Tuning a nanobody against a streptococcal DUF5082 protein

The target is a DUF5082 domain-containing protein from Streptococcus: MGKAALQADLNRCLGKLSEVNGKLGKLRTALSNLQGVSTAIEYVLVSPENIKSSYHLAGHPYDEEAQTEKNTVDKTVEKYDEYKQNMISRLSSKISSLESEAASLRSGINMLSQAIARAKED

The binder starts as this nanobody: EVQLVESGGGLVQPGGSLRLSCAASGFTFSEDYMSWVRQAPGKGLEWVATINNDGSVTDYVDSVQGRFTISRDNAKKSLYLQMNSLRAEDTAVYYCARFATRDGVRESDLYKRGQGTLVTVSS

Structure prediction before any mutation:
């Protein structure tokens, strides 16, 4: 492989590394934003006991309705948590794959640079 | 069709050694840069080492530098990873992968890897 071909490969690796680093920046920001979604908001949505505590009446129909509402809210919170964790997992996996690609590209850039330097000395 | 088949994984004690092999077919092995990558349980992929087409240049992630040696035998179309002084954090599925071809670097070529071989470092 001649010097011109090695330099073309180096330029392609540099271009790819720039693209990968750009994607990493965007995905890391998205992951940080997703992890910052407040549990306080979720807590407010799923605390019907705060509402029920003002209706402590023995044998009152509200006890059964409040329990049904609590069960419905609890299931909704579980689904939101599942969606959030699934998205965290997918973002983390993609970030890891891109980090591996970036490391491989940096290694290849170093190797191509060494190959170009040896060709000049010859 | 491109095929990469890893072997040589197993259970080993901390401080022990293993030698991984990768048999390649379906491409001109001697023209490609090759890499090892690994994936620990519950974690993402980590690049481990790269070797150029004739084996004259190698590079390693810092955590394995001085303990692992990547090598190749182009006549046998085989890639190797000698792993010494193994630690618990080296536990992973190890994959060999094509890094760069004579046609240059493409995104799909960076992640063409085999099925992997499991290395478990445990007391």
């Amino acid at each position: 492989m001649g010097k011109a071909a090695l330099q073309a490969d180096l330029n392609r690796c540099l271009g790819k590394l720039s693209e990968v680093n750009g994607k990493l920046g965007k995905l890391r920001t998205a992951l940080s934003n997703l992890q910052g979604v407040s549990t306080a908001i979720e807590y407010v949505l799923v605390s019907p006991e705060n509402i029920k505590s003002s209706y402590h009446l023995a044998g009152h129909p509200y006890d059964e309705e409040a329990q049904t509402e609590k069960n419905t809210v609890d299931k909704t919170v579980e689904k939101y948590d599942e969606y959030k964790q699934n998205m965290i997992s997918r973002l983390s996996s993609k970030i890891s794959s891109l980090e591996s690609e970036a490391a491989s590209l940096r290694s290849g850039i170093n190797m191509l640079s060494q190959a170009i330097a040896r060709a000049k000395e010859d | 069709e491109v095929q990469l088949v890893e072997s040589g994984g197993g259970l080993v004690q901390p401080g022990g050694s293993l030698r991984l092999s990768c048999a390649a077919s379906g491409f001109t092995f001697s023209e490609d840069y090759m890499s090892w990558v690994r994936q620990a349980p519950g974690k993402g992929l980590e690049w481990v080492a790269t070797i150029n087409n004739d084996g004259s240049v190698t590079d390693y992630v810092d955590s394995v530098q001085g303990r692992f040696t990547i090598s190749r035998d182009n006549a046998k179309k085989s890639l190797y990873l000698q792993m010494n002084s193994l630690r618990a954090e080296d536990t992973a599925v190890y994959y060999c992968a094509r890094f760069a071809t004579r046609d240059g670097v493409r995104e799909s070529d960076l992640y063409k890897r085999g099925q992997g071989t499991l290395v478990t470092v445990s007391s």

The site is largely helical. In the starting model, the binder's Tyr33 in CDR1 and Thr50 and Val57 in CDR2 gather around target Met111. Binder Trp47, Asp59 and Phe99 cover the neighboring target stretch from Ala103 to Gly108, while CDR3 also reaches the target's charged Lys23 and Glu101. Residues are numbered sequentially along each chain, not by an antibody scheme. All structures and binding effects here come from computation, not experiment.

The first design combines Y33T and N52Y, and it ranks far worse than the start. Binder Tyr33 lies against target Met111 and Leu112, while binder Asn52 only grazes that methionine. The variant cannot be placed reliably, so losing one ring and crowding the site with another are both possible causes.

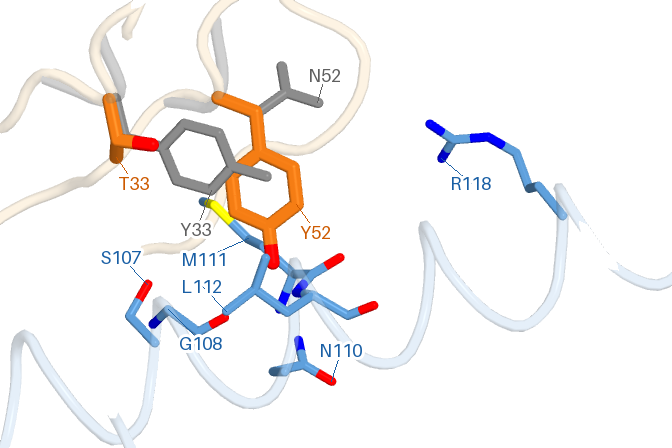
Y33T and N52Y are overlaid on the earlier pose near target Met111 and Leu112, with old side chains gray, new ones orange and target residues blue. Throughout, dashed lines are the polar contacts of just the one model drawn; only those that persist from model to model count as bonds in the text.

V57W is predicted to be severely damaging. The binder's compact valine rests on target Met111, and the tryptophan version finds no convincing position on the target. A large, rigid ring may simply not fit here.

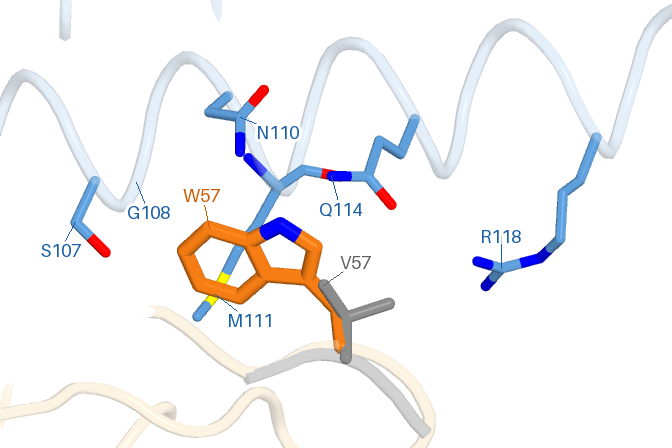
V57W is laid onto the earlier pose beside target Met111, Gln114 and Arg118.

T101V, in CDR3, is expected to help. Binder Thr101 has no consistent partner, whereas valine meets target Asp9 and Cys13 and forms a backbone hydrogen bond with target Arg12. Exchanging a hydroxyl for a methyl keeps the shape and probably makes the side chain easier to bury. This design becomes the current lead.

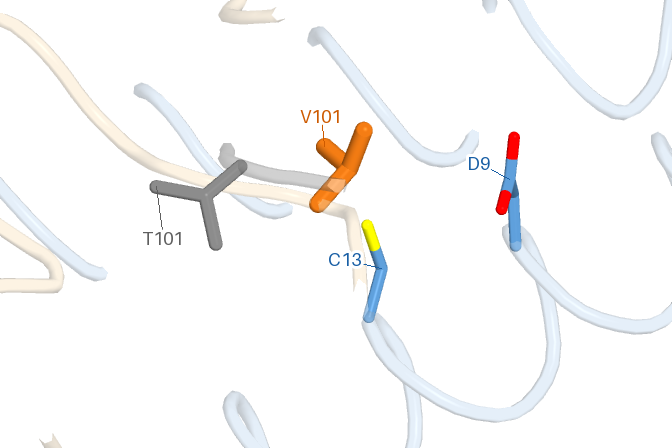
T101V appears with target Asp9 and Cys13, the old binder laid onto the new pose.

Adding D103P and Y111H, both in CDR3, gives a design that ranks better. Binder Asp103 gives up a salt bridge to target Arg12, binder Tyr111 gives up contacts with target Ser100 and Glu101, and neither replacement steadily touches the target. The nanobody shifts, gaining a backbone hydrogen bond from its Trp47 to target Ser100 and contact between its Phe99 and target Cys13, while losing some contacts elsewhere. Proline may stiffen the loop, but the contacts do not clearly explain the gain. Both mutations carry forward.

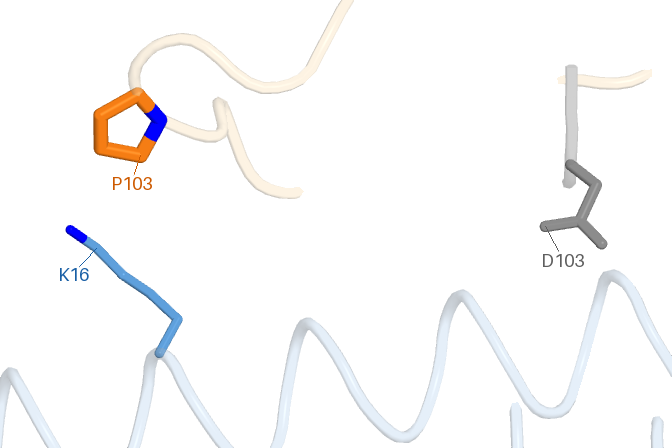
D103P is shown near target Lys16, with the old binder overlaid on the new pose.

F99L is predicted to be tolerated, with little change either way. This CDR3 phenylalanine touches target Cys13 and Gly108, while leucine settles against target Ser104 and Leu105. One set of nonpolar contacts seems to substitute for another. The current lead keeps Phe99.

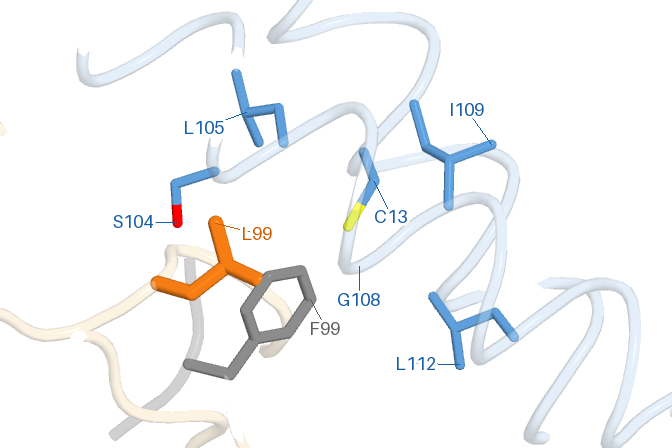
F99L is shown among target Cys13, Ser104, Leu105 and Gly108.

Together, T58V and R102S are predicted to be advantageous. Binder position 58 only brushes target Met111 with either side chain, and serine at 102 drops the arginine's salt bridge to target Asp9. Nearby, however, binder Ala100 and Pro103 gain backbone hydrogen bonds to target Arg12 and Ser104, respectively, and the proline meets target Leu105. CDR3 may be seating more snugly, though neither mutation can be credited alone. Both join the current lead.

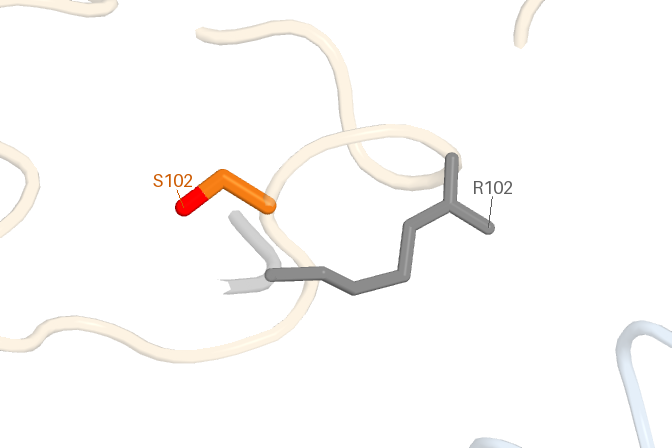
R102S is shown with the old binder laid onto the new pose and no target residue near enough to draw.

V57R with V105G ranks worse. Binder Arg57 keeps the contact with target Met111 and hydrogen-bonds to Gln114, but brings its positive charge close to target Arg118. Glycine at binder position 105 loses the valine's contacts with target Ser100 and Glu101. The nanobody moves, and its Ala100 and Pro103 contacts disappear. Repulsion, a floppier loop or both could be responsible.

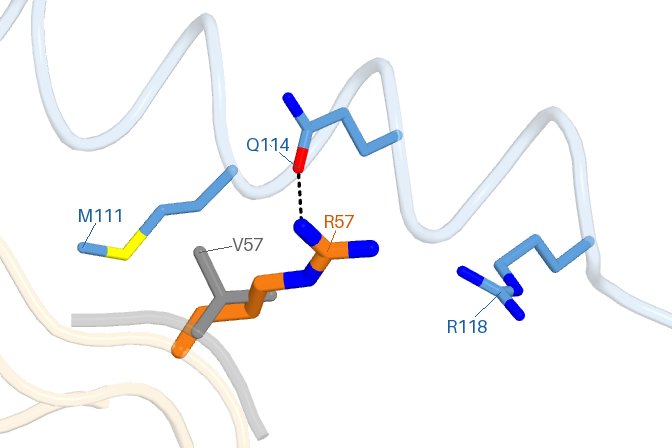
V57R sits beside target Met111, Gln114 and Arg118.

The pair Y33H and R106K is expected to hurt badly. The binder's smaller His33 still reaches target Leu112 but no longer Met111. In CDR3, Arg106 has a salt bridge to target Glu101, and lysine makes no lasting contact despite carrying the same charge. Either loss could matter, and a new contact between binder Asn52 and target Met111 apparently does not compensate.

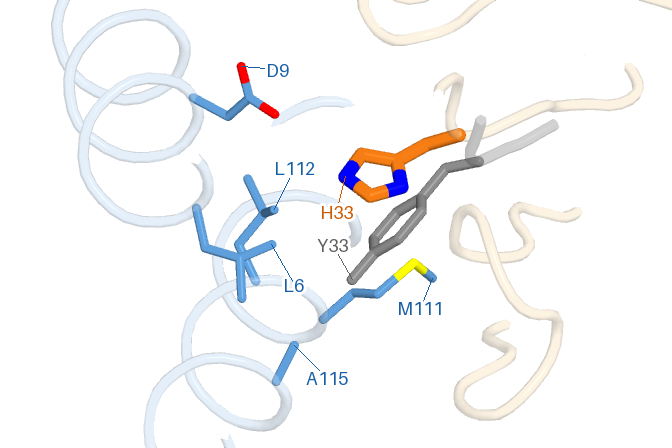
Y33H is shown with target Met111, Leu112 and Ala115.

A design carrying Y33Q and F99M ranks far worse. It replaces two binder rings, one on target Met111 and Leu112 and the other on target Cys13 and Gly108, with flexible chains, and yields no dependable model of the complex. Since leucine is tolerated at 99 in an earlier design, suspicion leans toward the loss of Tyr33.

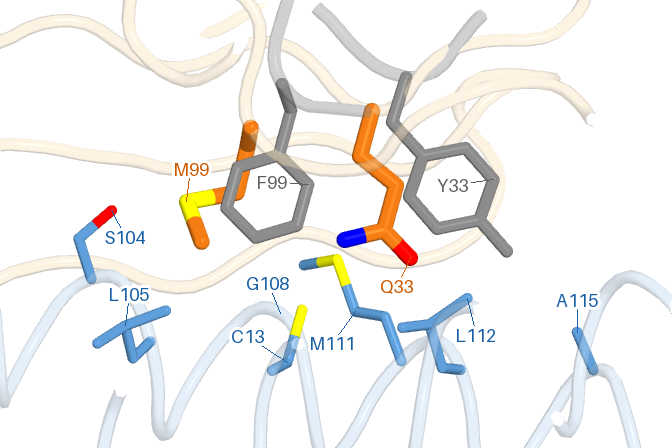
Y33Q and F99M appear with target Cys13, Gly108, Met111 and Leu112.

On its own, I51W in CDR2 is predicted to be highly damaging. Binder Ile51 hardly reaches target Met111, and the variant's placement is too uncertain to interpret. The bulky ring might disturb the nanobody's own packing beneath the loop.

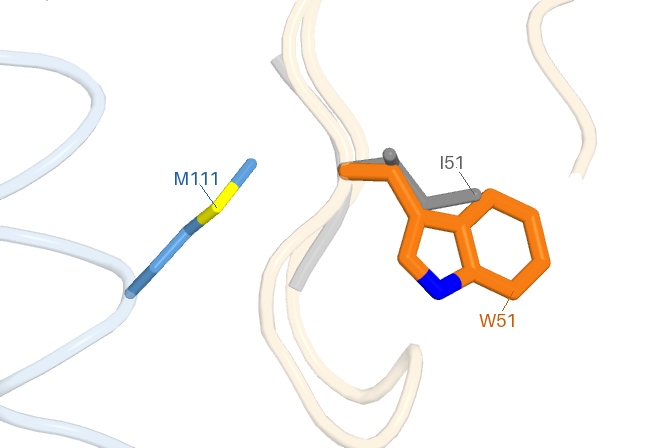
I51W is overlaid on the earlier pose near target Met111.

Combining I51H and V57K also ranks far worse than the current lead. Binder His51 has no regular target contact, while Lys57 stays on target Met111 and hydrogen-bonds to Gln114. The nanobody repositions, bringing its Val101 against target Cys13 but losing its Ala100 and Pro103 contacts. This fits a structural role for Ile51, although the lysine may contribute.

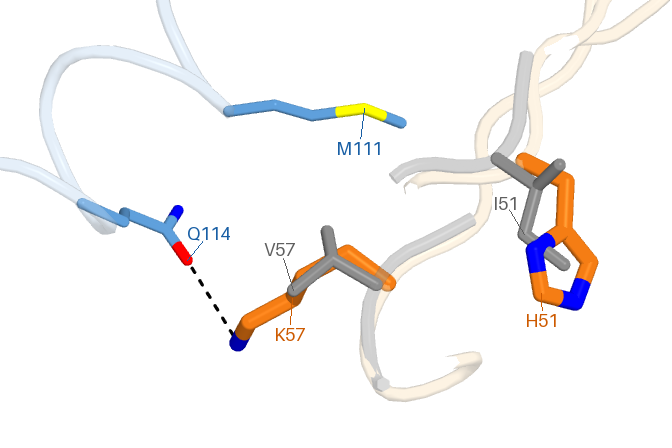
I51H and V57K are drawn with target Met111 and Gln114.

T50F plus R106K is expected to hurt a great deal. In the current lead, binder Thr50 touches target Met111 and binder Arg106 pairs with target Glu101. No trustworthy arrangement emerges for the variant, so crowding by phenylalanine and loss of the salt bridge remain conjectures.

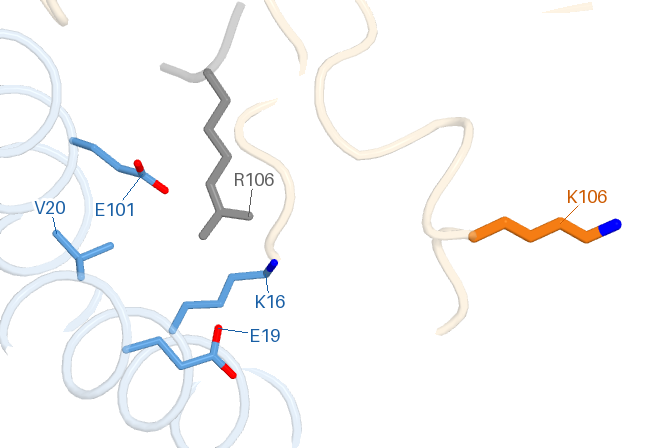
R106K is laid onto the earlier pose near target Lys16, Glu19, Val20 and Glu101.

With V57M and R106H, the design ranks about the same. Binder Met57 lies along target Met111 and Gln114. Binder His106 still touches target Glu101, without the salt bridge but also without arginine's closeness to the positive target residues Lys16 and Lys23. These effects may cancel, and neither mutation is kept.

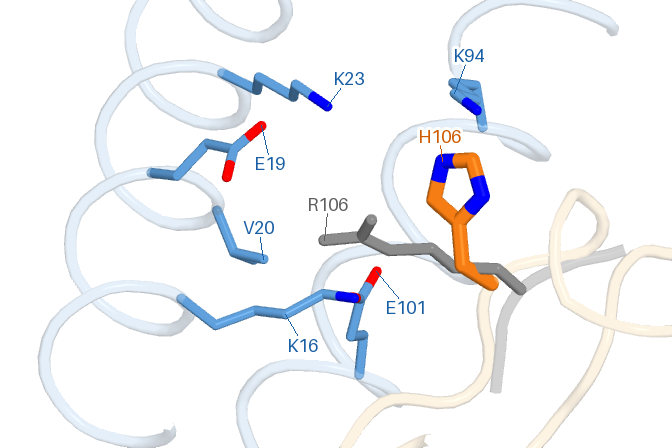
R106H is shown with target Lys16, Lys23 and Glu101.

D59S and V105Y are predicted to be damaging as a pair. Binder Asp59 hydrogen-bonds to target Ser107, which the shorter serine scarcely reaches. Tyrosine at binder position 105 leaves target Ser100 and Glu101 and only skims Arg12. The nanobody shifts and again loses its Ala100 and Pro103 contacts, suggesting a less well seated CDR3.

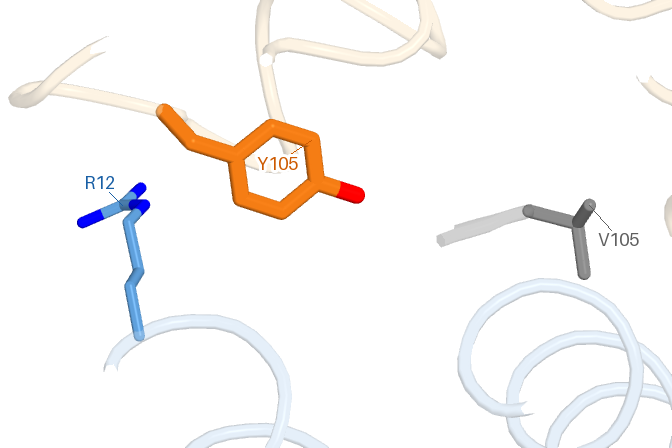
V105Y appears near target Arg12, with the old binder overlaid on the new pose.

In CDR1, E31P with Y33S ranks far worse. Binder Glu31 has only a glancing contact with target Met1, whereas Tyr33 covers target Met111 and Leu112. The variant cannot be positioned with confidence. Losing the ring is a plausible cause, though proline could also distort the loop.

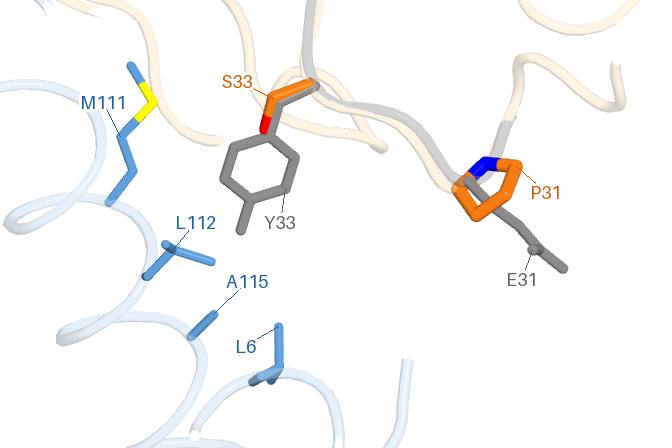
E31P and Y33S are laid onto the earlier pose near target Leu6, Met111, Leu112 and Ala115.

The best design overall carries T58V, T101V, R102S, D103P and Y111H. It ranks far better than the start, with moderate confidence in its predicted interface. Its sequence is: EVQLVESGGGLVQPGGSLRLSCAASGFTFSEDYMSWVRQAPGKGLEWVATINNDGSVVDYVDSVQGRFTISRDNAKKSLYLQMNSLRAEDTAVYYCARFAVSPGVRESDLHKRGQGTLVTVSS

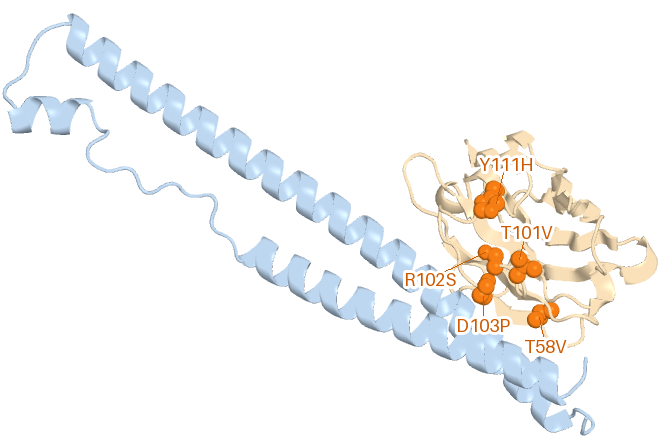
The whole final complex shows the target in pale blue, the binder in pale orange and side chains that differ from the start as orange spheres.

The predictions favor a binder that surrounds target Met111 with a tyrosine at 33, a small residue such as threonine at 50 and a moderate nonpolar one, valine or methionine, at 57. Every design replacing Tyr33 ranks far worse, although each has a second mutation. Along the same helix, the favored binder keeps Trp47 against small target residues, Asp59 bonded to target Ser107 and a hydrophobic side chain at 99.

In CDR3, the predictions appear to reward loop fit more than salt bridges. They favor Val101, though its early contacts do not persist, backbone hydrogen bonds at Ala100 and Pro103, valine at 105, and arginine or histidine at 106 touching target Glu101. They argue against tryptophan at binder positions 51 and 57 and, on the weaker evidence of paired mutations, against positive charge at 57, lysine at 106, and glycine or tyrosine at 105.